Binder design review: DUF86 domain-containing protein

Target sequence: MRERARDKGRLEDIVEYSNNVTMLIQGYSLEALVADKRTYYSVMKNVEIVGEAAYKLTKAFKDLHPKTPWKIIQGMRHILVHEYANIDDKELYNAAVNDIPELRNQVKGYLAETDWKQWVATPDDFVESVDDEMSKIASRMKARGYDVDEICSITGLTKDEIASL

Starting minibinder: SPTLERYSDLPAFKRIRRDTYRQAEIFRDVAKAEHADAAARLREIMNDDSDDAALERPDLRMQLDAYNLFIEAAEQRMAKLLQ

The predicted pose of the binder on its target:
């Protein structure tokens, strides 16, 4: 229920916090950023928020938009992980200057092209549940001795899928 | 609650609308049996305090919603074929 309905807001967050990164990093070299701790940590936090918003997008949305490297982007949510990740200053700067502006432009396009009324009307969890429950229907039909061709016709499952039930 | 209007374009619901009366009747009856099983299971664990029950209850409610829509779609198809 919550997942598809929140995708639009998560994309809007990506745009907002990407805009913050661009404003914060404007005119900075890598060396200047590292030397300015307030700006450095502000950029890092905004990049983390972008990564978290991308992480929370539905799988269905990310699968429809494979041009964006979602695995890389959502990994940015770990930028403040203290125990196992050293922040590479060069990687943070590259993300802020190159990856974030490209992501922002891609996401603005996705916001513009998506029919959000249609998107929200098809919840991910329930859609997946429908498929699971169809398999249970097919399994019960099989147990009741219905012909395999009739089970295929009614449930939409293949003969191989029914055989494995 | 999910509705047929909202989900009418999913393959499962499009298929029910094209079924014969006999196929729709079979599907409805099997869906009713699955609904009854899920409902009985939900009643069994309704007051179970375990972590497993807390995870299972929302899943059972989603199953019941799916079976209710399957039953409704099959009954609408059956009614149309009797006209």
């Amino acid at each position: 229920m919550r997942e598809r309905a929140r995708d639009k807001g998560r994309l809007e967050d990506i745009v907002e916090y990407s805009n913050n990164v661009t404003m914060l990093i404007q005119g900075y070299s890598l060396e200047a950023l590292v030397a300015d701790k307030r700006t450095y940590y502000s950029v890092m936090k905004n990049v983390e928020i972008v990564g978290e918003a991308a992480y929370k997008l539905t799988k269905a949305f990310k699968d429809l938009h494979p041009k964006t490297p979602w695995k890389i982007i959502q990994g940015m949510r770990h930028i403040l992980v203290h125990e196992y990740a050293n922040i590479d200053d060069k990687e943070l700067y590259n993300a802020a200057v190159n990856d974030i502006p490209e992501l922002r432009n891609q996401v603005k396009g996705y916001l513009a092209e998506t029919d959000w009324k249609q998107w929200v009307a098809t919840p991910d969890d329930f859609v997946e549940s429908v498929d699971d429950e169809m398999s249970k229907i097919a399994s019960r039909m099989k147990a009741r001795g219905y012909d395999v061709d009739e089970i295929c016709s009614i449930t939409g499952l293949t003969k191989d899928e029914i055989a494995s039930l | 609650s999910p509705t047929l209007e909202r989900y009418s374009d999913l393959p499962a619901f499009k298929r029910i609308r094209r079924d014969t009366y006999r196929q729709a009747e079979i599907f409805r009856d099997v869906a009713k049996a699955e609904h009854a099983d899920a409902a009985a299971r939900l009643r069994e664990i309704m007051n179970d305090d375990s972590d497993d029950a807390a995870l299972e209850r929302p899943d059972l409610r989603m199953q019941l919603d799916a079976y209710n829509l399957f039953i409704e779609a099959a009954e609408q198809r059956m009614a149309k074929l009797l006209q």

All structures and binding outcomes here are predictions, with no experimental measurements behind them.

Round 1. L10P was computed to be strongly unfavorable relative to the starting design. In a binder loop, L10 had rested against target V127, whereas proline found no lasting partner. The pose shifted, and binder P2 and Y7 left target F126. Proline's restricted backbone may have reshaped the loop.

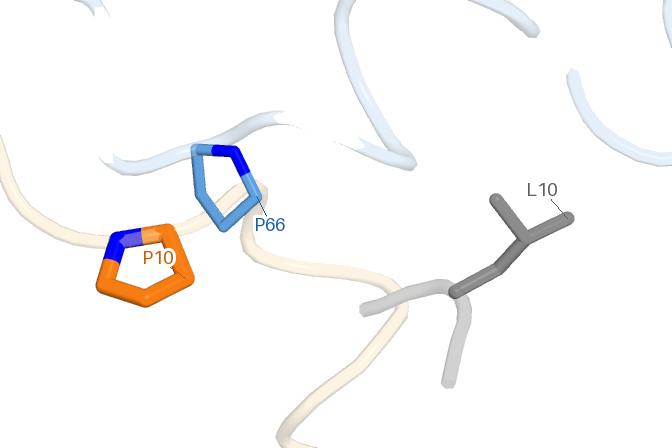
L10P near target P66, with the old side chain gray, the new one orange and target residues blue. Dashes in these pictures mark polar contacts in a single prediction; a bond that most other predictions lack is treated as absent in the text.

Round 2. A31L+Q63H+A66V was predicted to destabilize the complex greatly. Binder A31, in helix 2, had grazed target I137. In helix 3, Q63 had hydrogen-bonded to target K136, and A66 had lain against target F126 and E133. The variant could not be placed reliably, and no single replacement could be blamed.

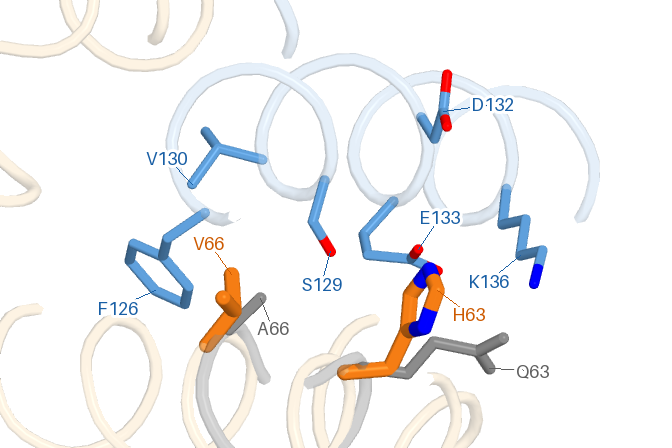
Q63H+A66V overlaid on the earlier pose, near target F126, E133 and K136.

Round 3. A31L+Y67Q+F70P was computed to be highly unfavorable. No dependable pose emerged. Binder Y67 had hydrogen-bonded to target E133, while F70 had covered target V130, E133, M134 and I137. Removing both rings and putting proline into helix 3 plausibly harmed packing and fold alike.

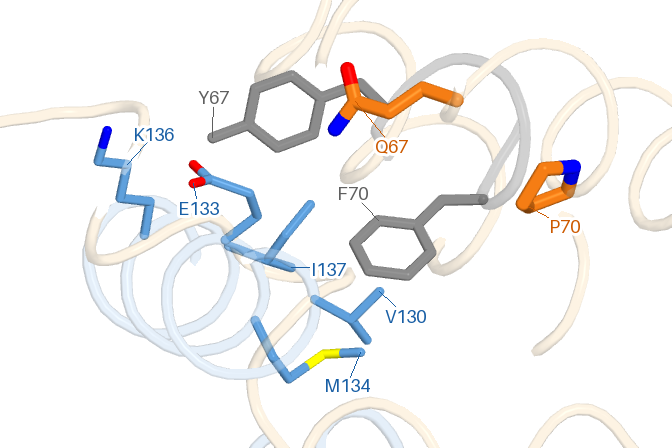
Y67Q+F70P overlaid on the earlier pose, near target V130, E133, M134 and I137.

Round 4. R22M was predicted to destabilize the complex severely. Binder R22, in helix 2, had formed a salt bridge with target E150. Methionine kept much of the length but none of the charge, and the binding mode became uncertain, suggesting that the charge pair helped anchor the starting design.

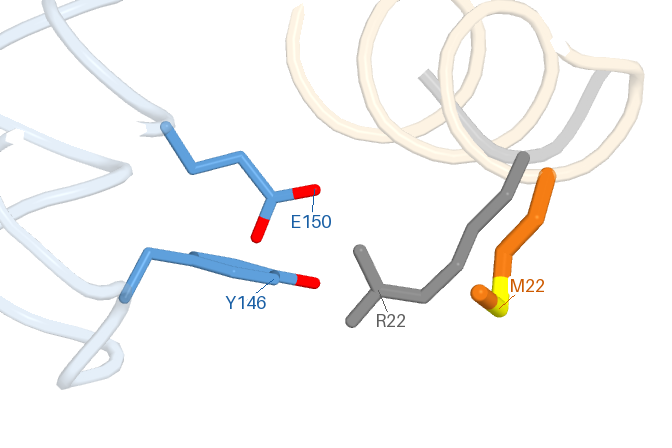
R22M overlaid on the earlier pose, beside target Y146 and E150.

Round 5. For R6F+I26A+Y67D, the computed effect was very unfavorable. Binder R6 had no lasting target partner, but I26 had leaned on target Y146 and I154, which alanine would struggle to reach. Aspartate at binder position 67 might also have repelled target E133. Without a trustworthy pose, both explanations remained inferences.

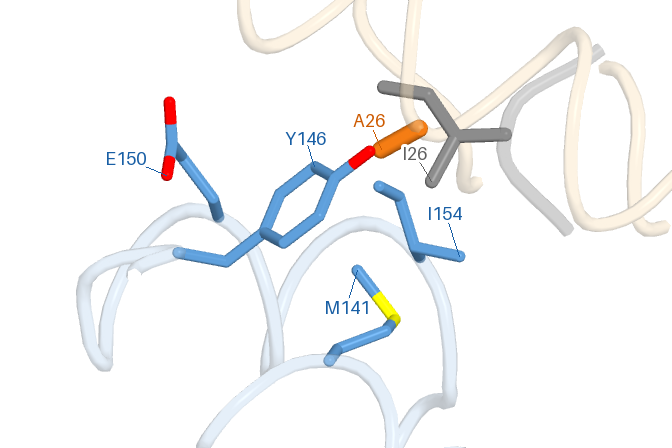
I26A among target M141, Y146, E150 and I154.

Round 6. R22S was computed to be strongly unfavorable. Short, neutral serine could not reproduce the salt bridge to target E150, and the binder again had no reliable placement. Two quite different neutral residues had fared alike, pointing to the lost charge.

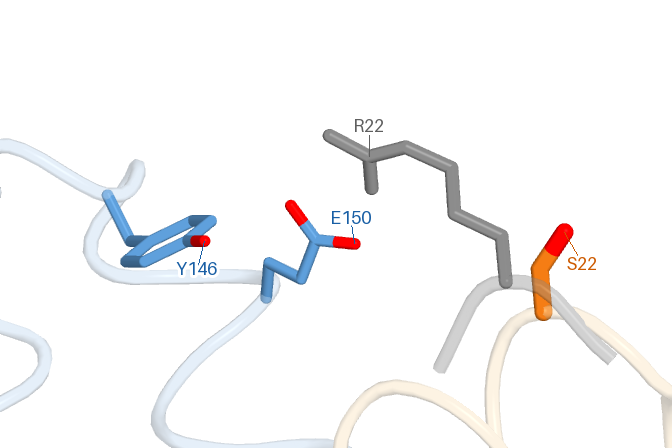
R22S overlaid on the earlier pose, beside target Y146 and E150.

Round 7. F13H+I26E+V30T was predicted to destabilize the complex greatly. Binder F13, in helix 1, had contacted target V130, while I26 and V30 had covered a patch including target I137, M141, Y146 and I154. No pose could be trusted afterward. All three replacements added polarity, probably a poor match for these largely nonpolar surfaces.

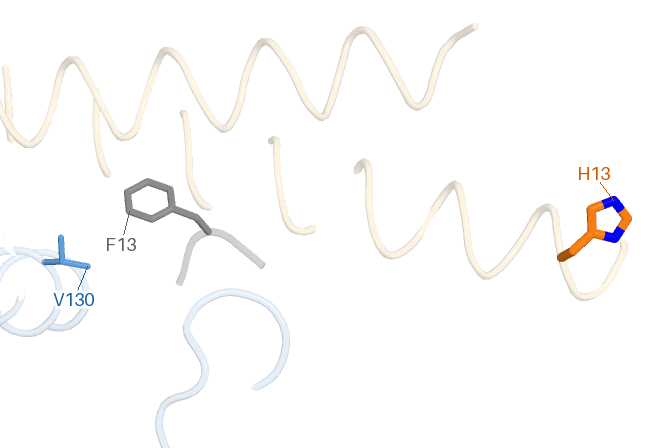
F13H overlaid on the earlier pose, beside target V130.

Round 8. A66K was computed to be highly unfavorable. The lysine kept alanine's contacts with target F126 and E133 and added a salt bridge to the latter, but sat near the positive target K136. Binder P2, F13 and M62 lost contacts. Charge repulsion and the strain of fitting a long side chain may have outweighed the new bridge.

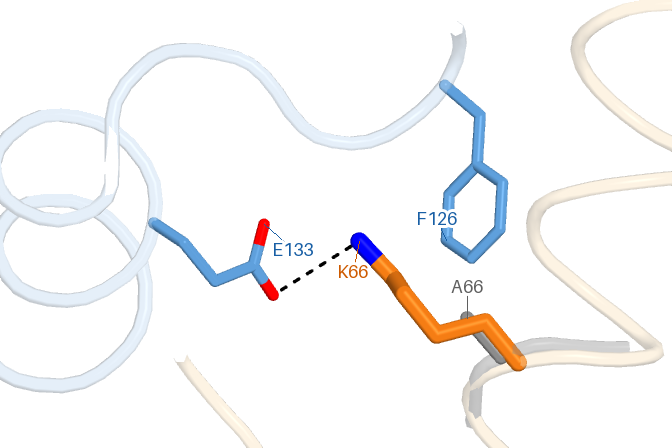
A66K beside target F126 and E133.

Round 9. Y7S was predicted to destabilize the complex, so the starting design remained the incumbent. The loop tyrosine had lain against target F126, while serine made no persistent contact. In the shifted pose, binder P2 also left that ring, and gains at target M134 and I154 apparently did not compensate.

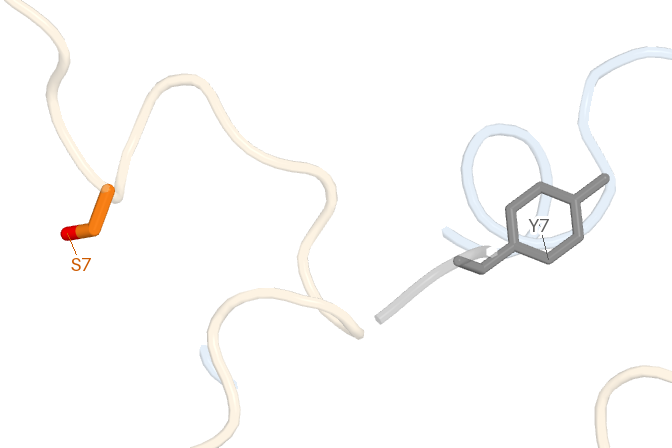
Y7S, with the old binder laid onto the new pose.

Round 10. D19Y was computed to be favorable, and the variant became the incumbent. Binder D19, in the loop before helix 2, had only brushed target S153. Tyrosine settled against target I154 and hydrogen-bonded to its backbone. This pairing of nonpolar contact and hydrogen bond likely outweighed the loss of binder P2's contact with target F126.

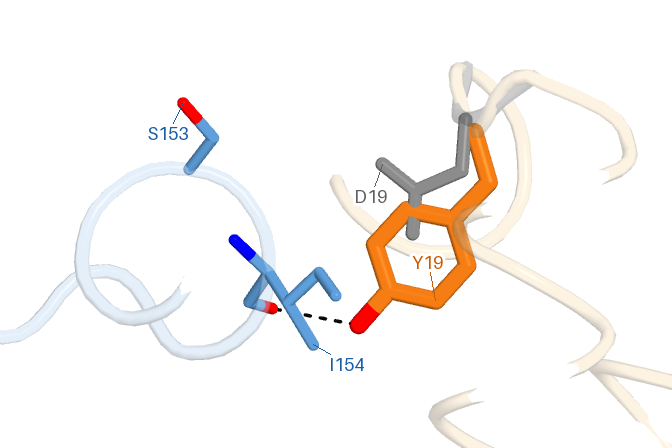
D19Y beside target S153 and I154.

Round 11. F27M+A31M+E34D was predicted to destabilize the complex greatly against the new incumbent. In helix 2, M27 lost phenylalanine's contact with target I154, and M31 reached target I137. Binder D34 kept the salt bridge to target R140 but lay near the like-charged target E133. The pose moved and binder V30 and A33 lost contacts, possibly through crowding, repulsion or both.

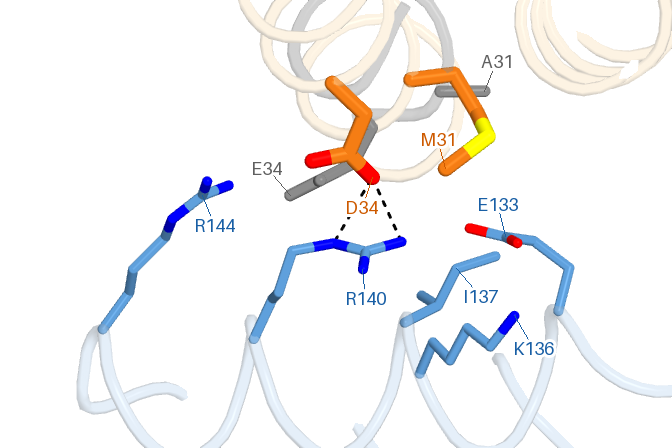
A31M+E34D near target E133, I137 and R140.

Round 12. L10K was computed to be roughly neutral and was not retained. Lysine gave up the contact with target V127 and only skimmed target E128. The pose shifted, and binder Y67 lost its hydrogen bond to target E133. The contacts did not explain this tolerance, but it suggested that proline's earlier cost went beyond losing leucine.

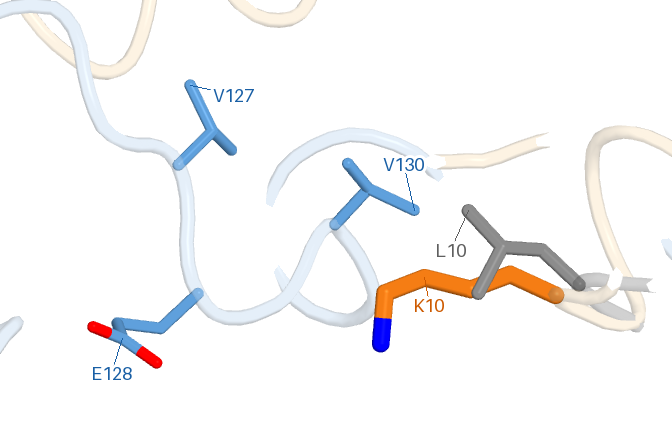
L10K near target V127, E128 and V130.

Round 13. With L10D+F27W+E34I, the computed result was unfavorable. Binder D10 hydrogen-bonded to the backbone of target F126, and W27 kept phenylalanine's partners. Binder I34 lay against target K136 and I137 but could not form the salt bridge to target R140. That loss may have mattered, though the other replacements and a shifted pose obscured the cause.

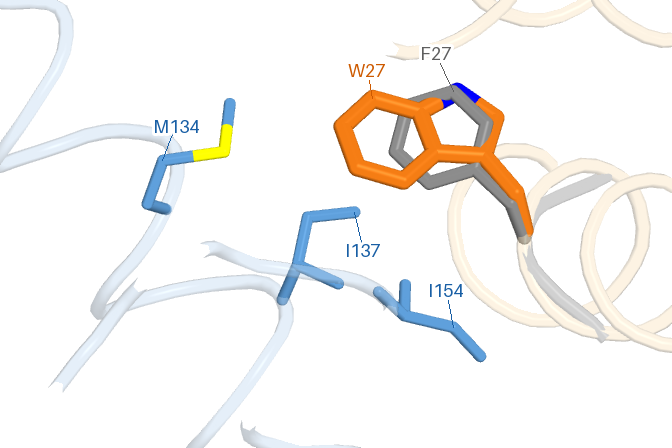
F27W among target M134, I137 and I154.

Round 14. R22S, now made alongside the inherited Y19, was predicted to leave stability about unchanged. The salt bridge to target E150 disappeared, with no other contact changes. Since only D19Y distinguished this variant from that of round 6, the tyrosine's hold on target I154 probably made the bridge dispensable. The incumbent kept R22.

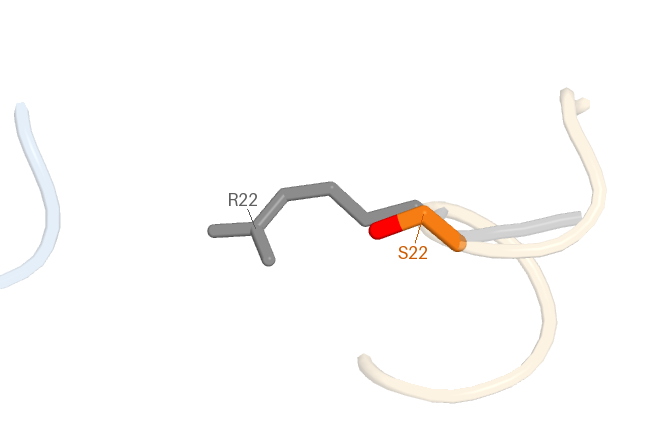
R22S, with the old binder laid onto the new pose.

Round 15. A31F+E56V+P58F was predicted to destabilize the complex. Binder positions 56 and 58, in helix 3, had no lasting target contact before or after. Binder F31 pressed against target I137, displacing V30 from it in a shifted pose, and Y19 lost its packing against target I154. Bulk at position 31 was a plausible cause, but was never tested alone.

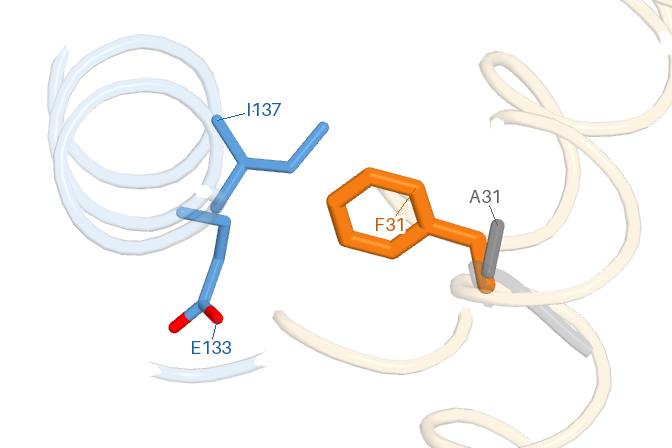
A31F beside target E133 and I137.

Round 16. R6Q+A38V+A66V was predicted to stabilize the complex and gave the new incumbent. Binder V66 kept alanine's partners, target F126 and E133, and added target S129 and V130. Binder P2 regained target F126, while E34 left target K136. Positions 6 and 38 made no lasting target contact, so fuller packing by V66 was the likeliest explanation. It was not isolated, however, and had also appeared in round 2's unfavorable combination.

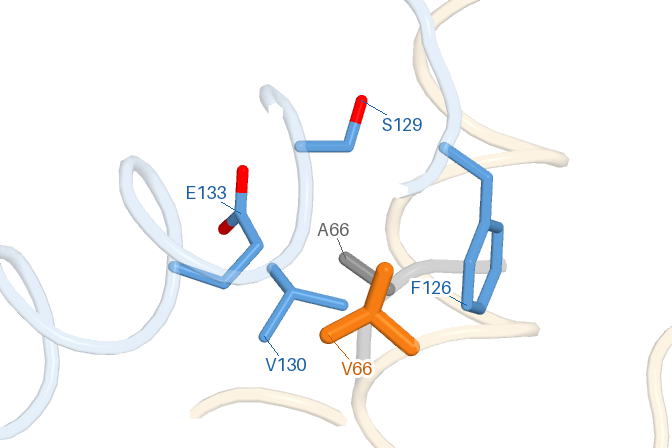
A66V among target F126, S129, V130 and E133.

The best design overall carried R6Q+D19Y+A38V+A66V. It was computed to be far more favorable than the start, with a confidently modelled interface.

Final sequence: SPTLEQYSDLPAFKRIRRYTYRQAEIFRDVAKAEHADVAARLREIMNDDSDDAALERPDLRMQLDVYNLFIEAAEQRMAKLLQ

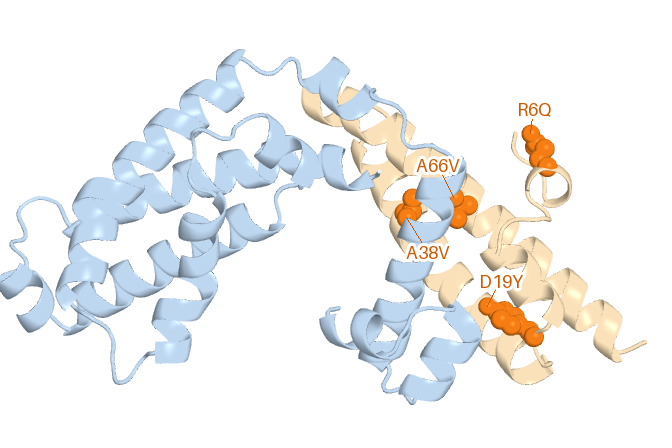
The final complex, with the target pale blue, the binder pale orange and side chains that differ from the start as orange spheres.

The predictions favored a binder with a broad nonpolar face: I26, F27, V30 and F70 over target V130, M134, I137, M141 and I154. Around it, they favored aromatic side chains at binder position 7, against target F126, and position 19, against target I154. A compact nonpolar residue suited binder position 66. Polar contacts completed the modelled interface, with binder E34 and D37 meeting target R140, Y67 meeting target E133, and R22 meeting target E150, a bridge that mattered much less once Y19 was present.

The predictions disfavored proline at binder position 10, serine at 7 and lysine at 66. On the weaker evidence of combined replacements, they also argued against enlarging A31, replacing E34, stripping the rings from helix 3 or making the nonpolar face polar.